# Designing a Minibinder for a Mixed Greasy and Charged Strand Surface

Some protein surfaces ask for two kinds of chemistry at once. The site here is mostly a face of neighboring strands, where oily side chains sit among lysines, an arginine and glutamates, with polar and acidic loops at the edge. A binder has to cover the oily parts without burying a charge that has no partner.

The target is a SnoaL-like protein from Paludibacterium, and the binder is a 65-residue minibinder built around two helices. All structures and binding outcomes described here come from computer prediction; none has been measured in a laboratory.

Target sequence: MNHANLVTEALQTVLSGATEPGLVERYFAPSYTQLVDGKQLDYTSFVRHLATLHQRVESLDLRIDQLIAQDDKVVSVHYVTVKKSDATQTFYKVIAVFTIQAGRIVRCEELTRLEQGDNVDRDLGSC

Starting binder sequence: QSPLTRIFIPLLQFYFRLDDEYERRIANGDDDDEEENERLASFLSIFYSILIAMFSIIQAIEKNQ

Co-folded model of the target and the binder:
């Protein structure tokens, strides 16, 4: 599986509410570390975070804007829309670098920014 | 593979390190150097915009190949 497709499937799986332990292990190595917004998580903390996230939100919608793959790295720009049970919606823009070894993700470094109504490709003055 | 991608990824990772330092400064709270923090935030915002533009250029180049 090429690295861009691996990352696409991994993102779709973890954000779709897949909570099965074997499913996460398919895409993420046990040595996985994550750096997000100044915090480092290990594999166990990452899995716990995913479970908590899906318990607290009604739905997550993923839109992958751009992917660039080179060597053992994949860069992703993607958007996550979080809908809570009280119908509030929050929009996040994520830029991330994934490191892949032996067909599984071993590291992710990312920045997540809160966006509200923002669409970087929307140009209302354009014909 | 584009040579520009080889420069972009380390630069983006460097940006992540700077943003991580900024987040730690803010999270640790009571630094009276608010003006320096505002300057860093402004720089990071500009740097981020440049990186997003570079990413889009790289993507466009790769799609034409």
């Amino acid at each position: 599986m090429n690295h861009a497709n691996l990352v696409t499937e991994a993102l779709q799986t973890v954000l779709s509410g897949a909570t099965e332990p074997g499913l996460v292990e398919r895409y993420f190595a046990p040595s996985y570390t994550q750096l997000v917004d100044g915090k480092q998580l290990d594999y166990t903390s990452f899995v716990r975070h995913l479970a908590t996230l899906h318990q607290r939100v009604e739905s997550l919608d993923l839109r992958i804007d751009q992917l660039i793959a080179q060597d053992d790295k994949v860069v992703s720009v993607h958007y996550v829309t979080v809908k809570k049970s009280d119908a509030t919606q929050t929009f996040y823009k994520v830029i991330a670098v994934f490191t892949i070894q032996a067909g599984r993700i071993v590291r992710c470094e990312e920045l997540t920014r809160l966006e509200q109504g923002d669409n970087v490709d929307r140009d209302l003055g354009s014909c | 593979q584009s040579p520009l991608t080889r420069i972009f990824i380390p630069l983006l990772q460097f940006y992540f390190r700077l943003d991580d330092e900024y987040e730690r400064r803010i999270a640790n709270g009571d630094d009276d150097d608010e003006e320096e923090n505002e300057r860093l935030a402004s720089f990071l915002s500009i740097f981020y915009s440049i990186l997003i533009a570079m990413f889009s250029i790289i993507q466009a180049i790769e799609k034409n190949q």

On the target, I68, V75, V77, I95, V97 and L111 supply much of the oily surface. K73, K93, E109, E110 and R113 bring charge to the strands, while D37, D65 and Q66 lie in loops. The model cannot settle on how the starting binder docks, so contacts in the earliest variants are uncertain. Each variant is compared with the parent sequence, meaning the best design so far.

## 1. Q1S and E62R

What happens when Q1, in the binder's leading loop, becomes serine and E62, on helix 2, swaps its negative charge for a positive one?

Result: The predicted effect is neutral, and the parent sequence stays as it was. Neither residue has a dependable position before or after the replacements, so the contacts cannot say whether both are harmless or one offsets the other.

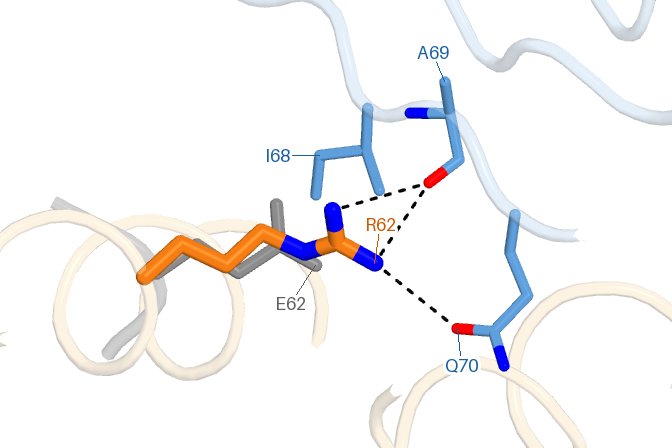
Replacement E62R, with the old side chain in gray, the new one in orange and target residues I68, A69 and Q70 in blue. In every panel, a dashed line is a polar contact in that particular model; the text counts only contacts that most of the models share.

## 2. S2K

Does a long, positively charged side chain at position 2, in the same binder loop, change the picture?

Result: The variant performs on a par with the parent sequence in silico, and S2 is kept. No reliable contact is seen for either residue, so the added charge has no visible role to judge.

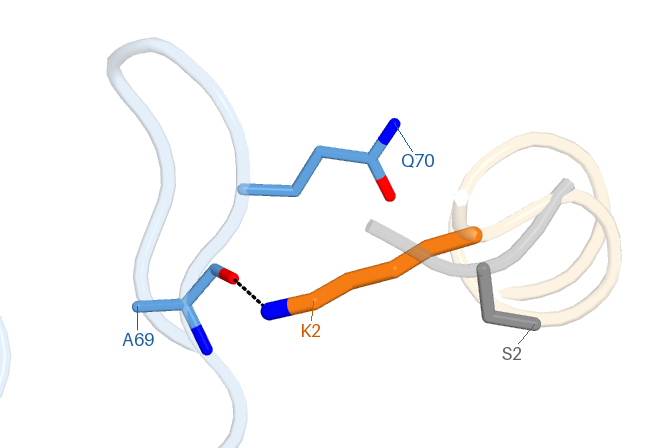
Replacement S2K near target residues A69 and Q70.

## 3. I9R

I9 lies on helix 1. Can this oily residue give way to a large, charged arginine?

Result: The variant is predicted to bind worse, and I9 stays. The docking is unsettled on both sides of the comparison, so no lost contact can be named. One possible reason is that arginine gives up an oily side chain that could suit the greasy strands.

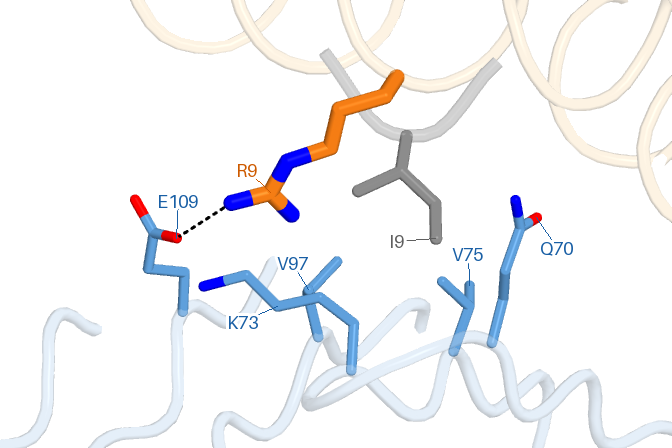
Replacement I9R near target residues Q70, K73, V75, V97 and E109.

## 4. Q1S

What does the serine at position 1 do by itself, without the change on helix 2?

Result: The modelled interaction is essentially unchanged, so Q1 remains. The loop residue has no trustworthy placement in either version, and the prediction shows no clear preference between these two polar side chains.

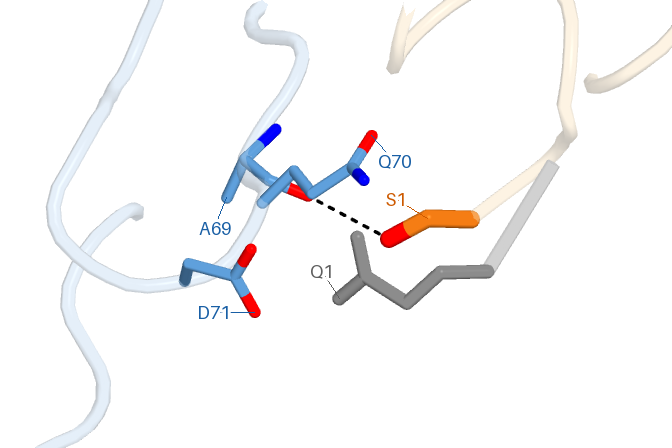
Replacement Q1S near target residues A69, Q70 and D71.

## 5. Y15F

Y15 sits on helix 1. Does the binder need its hydroxyl, or will the bare ring of phenylalanine serve?

Result: The two sequences come out level in silico, and Y15 is retained. F15 is modelled against the target's L111, whereas the placement of Y15 is unclear. Both side chains are aromatic, which may be why the exchange matters little.

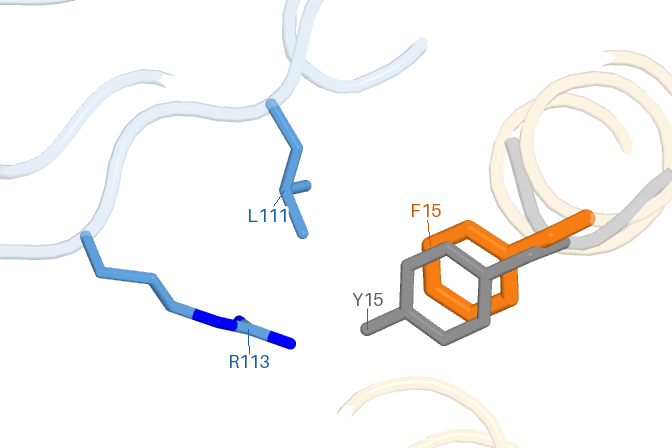
Replacement Y15F near target residues L111 and R113.

## 6. L12D and D19N

Here helix 1 changes twice: L12 trades an oily side chain for an acid, and D19 loses its charge. How does the pair fare?

Result: Together they are predicted to destabilize the complex, and neither is carried forward. No dependable contacts exist for comparison. Putting a charge where leucine was may be part of the cost, but the two effects cannot be separated.

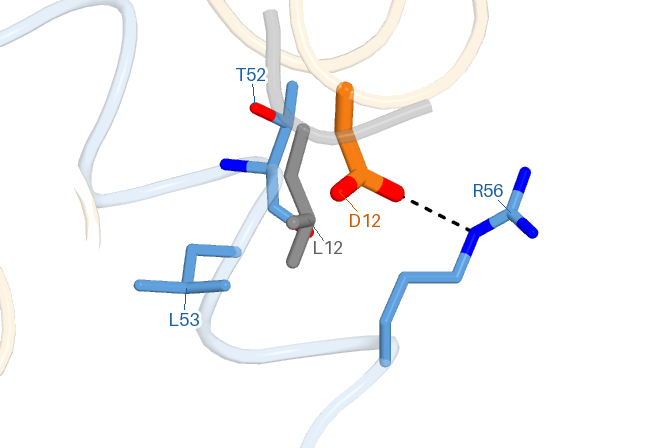
Replacement L12D, with the old binder laid onto the new pose, near target residues T52, L53 and R56.

## 7. Q59W

Would a broad aromatic side chain help at Q59, on helix 2?

Result: The predicted effect is negligible, so Q59 is kept. Neither glutamine nor tryptophan has a settled position against the target, and the contacts give no basis for explaining the tie.

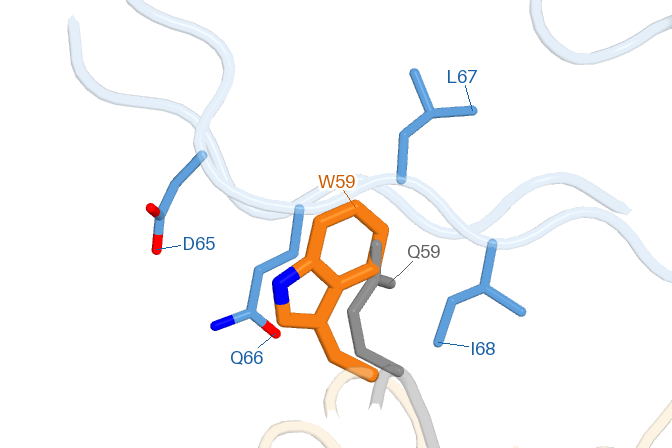
Replacement Q59W near target residues D65, Q66, L67 and I68.

## 8. Q13F and E23D

On helix 1, Q13 becomes a large aromatic while E23 keeps its charge on a shorter side chain. Does the combination help?

Result: This variant underperforms the parent sequence in silico, and both replacements are dropped. With no reliable docking for either residue, the contacts neither explain the loss nor assign it to one change.

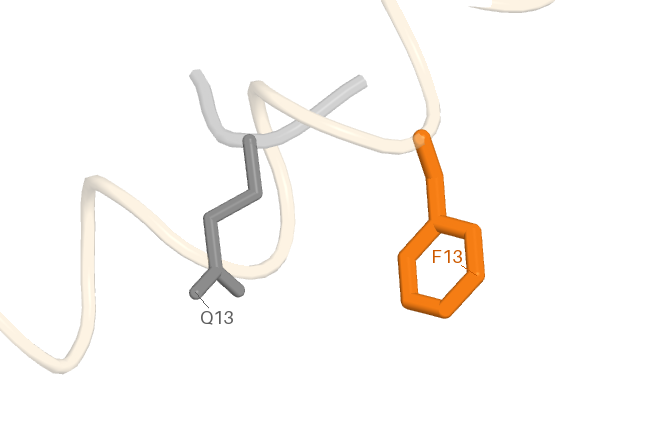
Replacement Q13F, with the old binder laid onto the new pose and no target residue close enough to be drawn.

## 9. Y48D

Y48 is on helix 2. What if its ring is replaced by a small, negatively charged aspartate?

Result: The modelled interaction gets weaker, and Y48 stays. The contacts are unresolved before and after, but the loss of a large aromatic surface is a plausible cause.

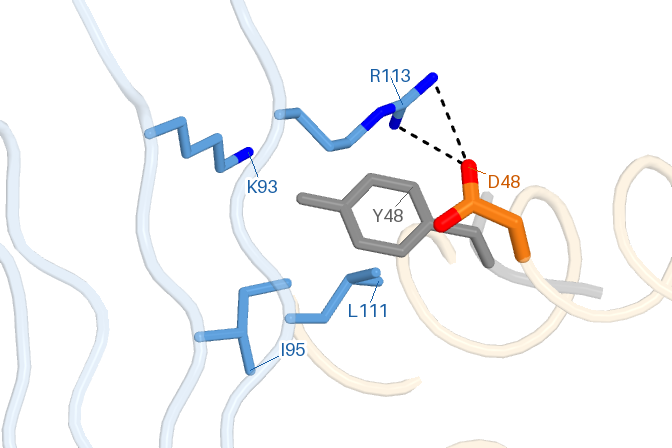
Replacement Y48D near target residues K93, I95, L111 and R113.

## 10. D20A and F55Y

One replacement removes a charge from helix 1, and the other adds a hydroxyl to an aromatic ring on helix 2. What do they do together?

Result: The variant is predicted to bind better, and both replacements enter the parent sequence. A20 now rests against the target's L35. Y55 hydrogen-bonds to the backbone of Q66 and lies against I68 and V77. The old contacts are unclear, but an uncharged residue near leucine and a ring that can also hydrogen-bond both seem to suit their surroundings. Their shares of the gain are unknown.

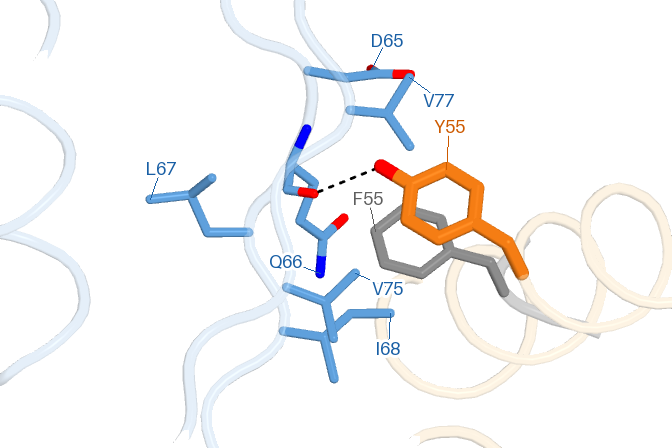
Replacement F55Y near target residues D65, Q66, L67, I68, V75 and V77.

## 11. E23R

E23, on helix 1, lies at the margin of the target's D37 and G38. What follows from reversing its charge?

Result: The replacement is predicted to stabilize the complex by a large margin, and R23 joins the parent sequence. The glutamate makes only slight contact with the loop, while R23 lies against D37 and hydrogen-bonds to its backbone. The likely reason is charge: arginine is attracted to D37, where glutamate would be repelled. The nearby R113 is a drawback, since it is also positive.

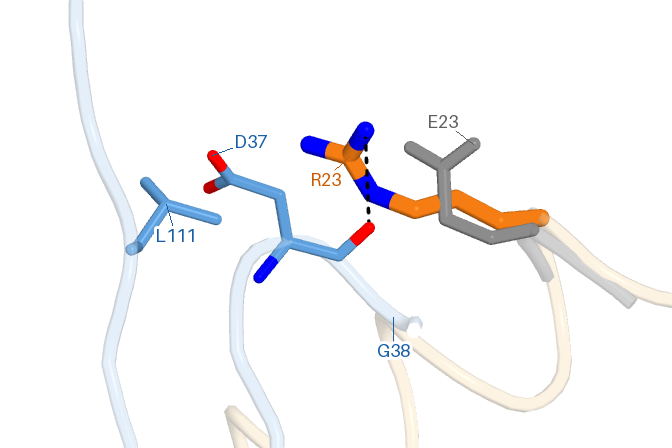
Replacement E23R near target residues D37, G38 and L111.

## 12. F16K and R23N

F16, on helix 1, covers I95, V97, E109, E110 and L111 of the target, while R23 holds D37. What if the first becomes lysine and the second asparagine?

Result: The variant is predicted to bind far worse, so F16 and R23 stay. The model no longer finds a dependable docking, and both sets of contacts are lost from view. Lysine cannot replace the aromatic surface of F16, and asparagine lacks the positive charge of R23, so either could contribute.

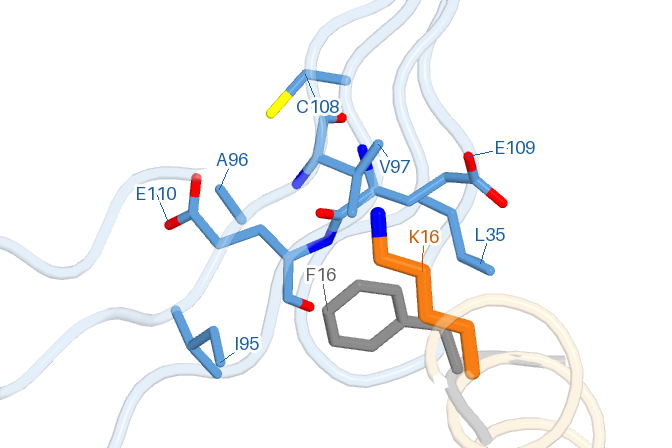
Replacement F16K, with the variant laid onto the earlier design's pose, near target residues L35, I95, A96, V97, C108, E109 and E110.

## 13. I46E and Q59I

Both changes are on helix 2. I46, which has no lasting contact with the target, becomes glutamate; Q59, hydrogen-bonded to the backbone of Q66, becomes isoleucine. Is the exchange worthwhile?

Result: The variant outperforms the parent sequence in silico, and both replacements are carried forward. I59 gives up the hydrogen bond but lies against Q66 and I68, while Y55 loses its contact with V75. An oily side chain beside I68 may account for some of the gain. E46 still lacks a steady target contact, and its contribution is not isolated.

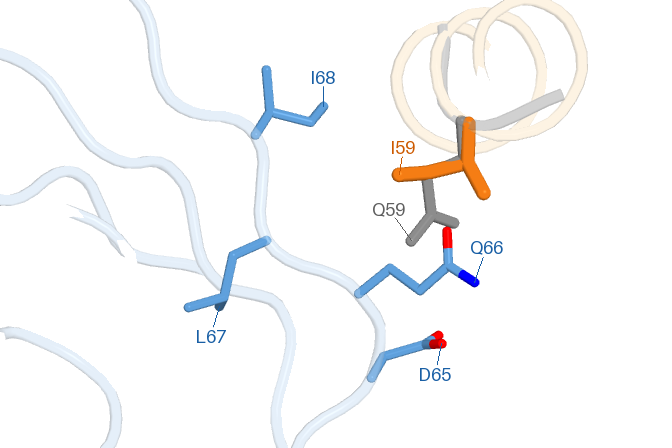
Replacement Q59I near target residues D65, Q66, L67 and I68.

## 14. A20D and Y55F

What if positions 20 and 55 return to their starting residues while the rest of the parent sequence is kept?

Result: The predicted effect is strongly negative, and A20 and Y55 remain. D20 still touches L35. F55 still covers I68 and V77, and gains Q66 and V75, but loses the hydrogen bond to the Q66 backbone. Elsewhere, T5 gains contact with I68 and F16 loses I95. A charge beside L35 and a missing hydroxyl are both plausible causes, and the pair leaves them unseparated.

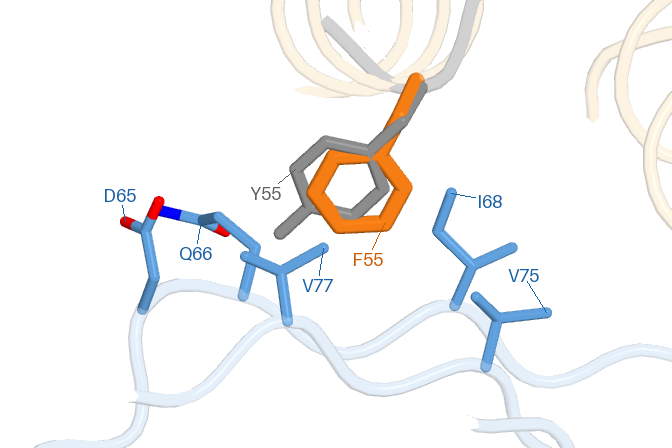
Replacement Y55F near target residues D65, Q66, I68, V75 and V77.

## 15. S45D and Y48E

Y48 lies against the target's L111 and R113, while its helix 2 neighbor S45 makes no steady contact. Could acids at both positions make better use of R113?

Result: The modelled interaction gets much weaker, and neither acid is kept. E48 does form a salt bridge with R113, and F16 gains contact with A96, but the packing of Y48 on L111 is gone. The new charge pairing apparently does not repay the lost aromatic surface, although S45D could also contribute.

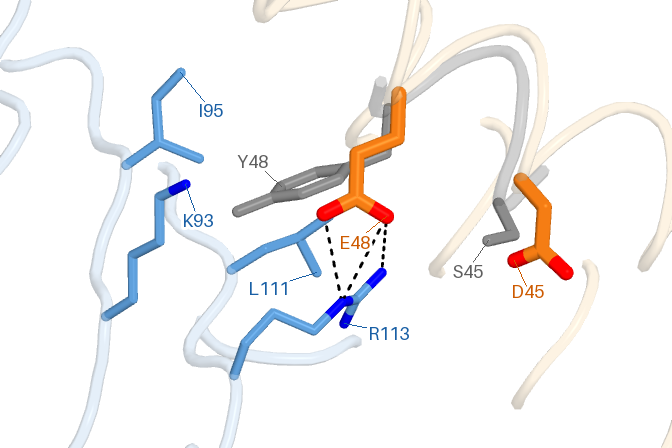
Replacements Y48E and S45D near target residues K93, I95, L111 and R113.

## 16. E62Q

E62, near the end of helix 2, only grazes I68. Does a neutral side chain of similar size do more?

Result: The variant is predicted to bind about as well as the parent sequence, which keeps E62. Q62 hydrogen-bonds to the backbone of L67, and F8 gains contact with I68. Why these additions bring no predicted benefit is not clear from the contacts.

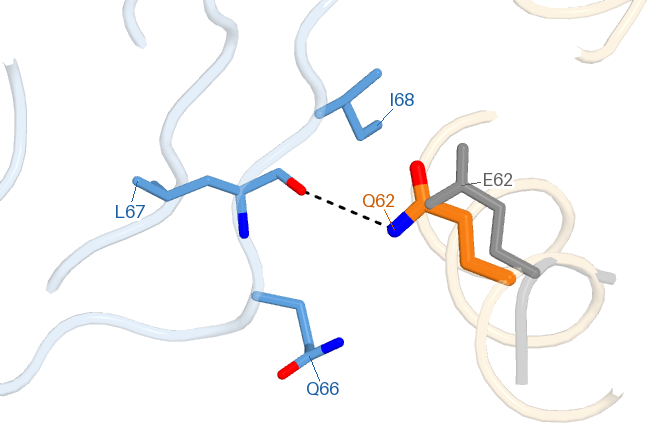
Replacement E62Q near target residues Q66, L67 and I68.

## 17. Y48E and E62Q

What happens when glutamate at position 48 is paired with glutamine at position 62, leaving S45 alone?

Result: The pair is predicted to destabilize the complex severely, so Y48 and E62 stay. E48 again bridges to R113 but loses the packing on L111, while Q62 has only glancing contact with Q66, L67 and I68. F8 again reaches I68. Since E62Q is neutral by itself, the loss points to Y48E, probably because a charged side chain replaces an aromatic one.

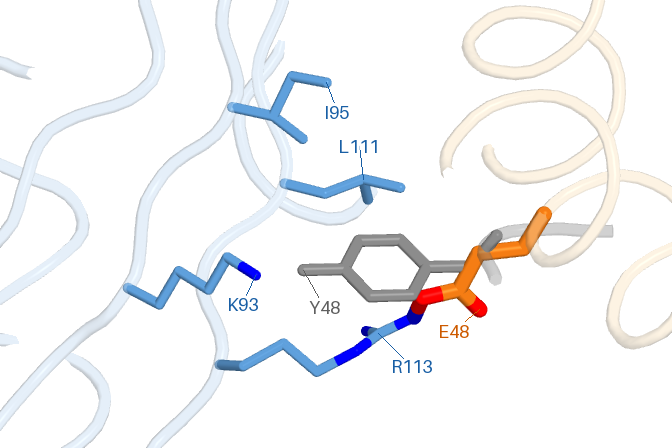
Replacement Y48E near target residues K93, I95, L111 and R113.

## 18. S2K and A53K

S2, in the leading loop, and A53, on helix 2, both lack steady target contacts. Do two lysines change that?

Result: Predicted binding holds level, and neither lysine is adopted. K2 just reaches A69 and Q70, but Q1 loses its hydrogen bond to the A69 backbone; K53 remains without a steady contact. The small gain and loss in the loop may offset each other.

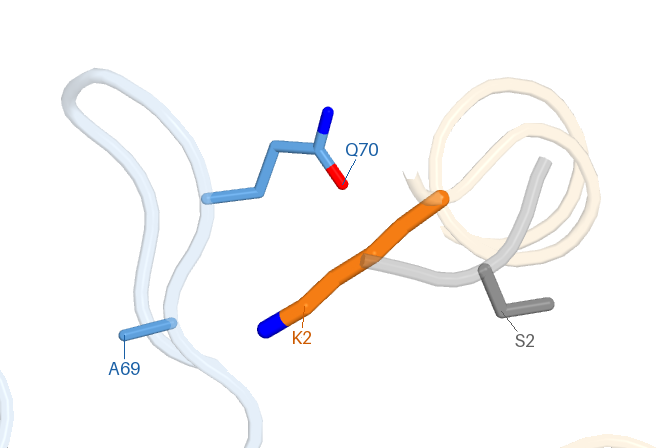
Replacement S2K near target residues A69 and Q70.

## 19. I61E and E62Q

I61, on helix 2, has no steady contact with the target. Can it become glutamate while E62 becomes glutamine?

Result: The variant matches the parent sequence in silico, which remains unchanged. E61 still makes no steady contact, Q62 hydrogen-bonds to the L67 backbone, and F8 touches I68. A residue away from the target may tolerate a change in polarity, which would fit this outcome.

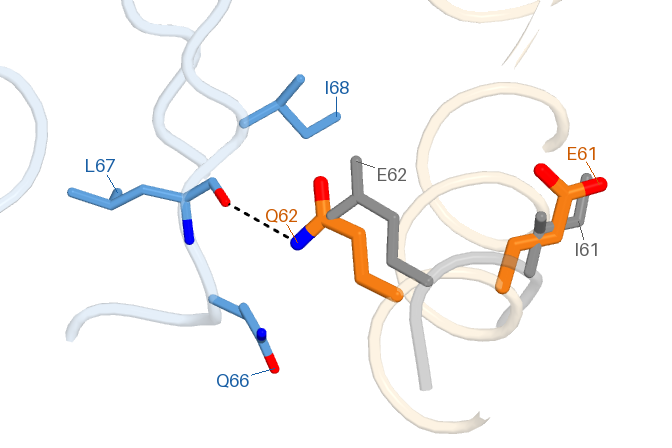
Replacements E62Q and I61E near target residues Q66, L67 and I68.

## The best predicted design

The overall best is the parent sequence that emerges from variant 13, carrying D20A, E23R, I46E, F55Y and Q59I. It is predicted to bind far better than the starting design, and the model now places its interface with confidence.

Final binder sequence: QSPLTRIFIPLLQFYFRLDAEYRRRIANGDDDDEEENERLASFLSEFYSILIAMYSIIIAIEKNQ

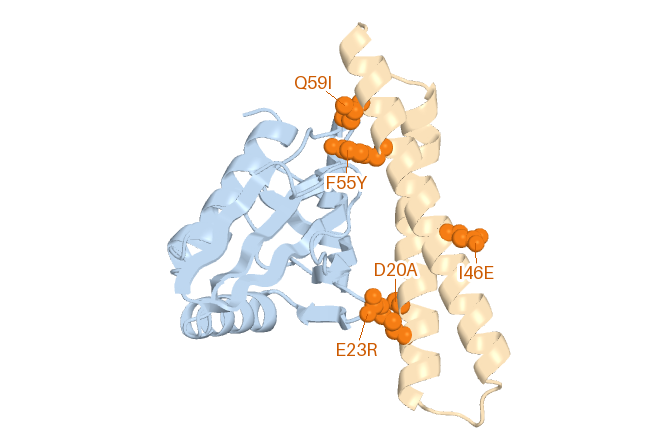
The whole final complex, with the target in pale blue, the binder in pale orange and the side chains that differ from the start shown as orange spheres.

## What this target wants from a binder

The predictions favor an oily core on helix 1. In the final model, I9 lies against K73 and V75, L12 against V75, I95 and V97, and F16 against I95, V97, L111 and the two glutamates. Charged replacements at these positions all accompany weaker predictions, although L12D and F16K are tested only alongside other changes.

On helix 2, position 48 favors an aromatic side chain over L111 and R113. Acids do poorly there in every variant, even when they pair with R113. Position 55 appears to want a ring with a hydroxyl, which can cover I68 and V77 while hydrogen-bonding to the Q66 backbone. Isoleucine at 59 suits I68, though its benefit is seen only together with I46E.

At the loop edge, position 23 favors a positive charge facing D37, the clearest lesson from a single replacement. Position 20, beside L35, seems better with small, uncharged alanine than with aspartate, but both tests also change position 55.

Positions 1, 2 and 62 tolerate the replacements tried, and Y15F is also neutral. The predictions therefore favor protecting the oily and aromatic contacts first, matching charge at D37, and not trading packing for a salt bridge. An extra hydrogen bond at the edge, as with E62Q, is no assurance of a stronger predicted complex.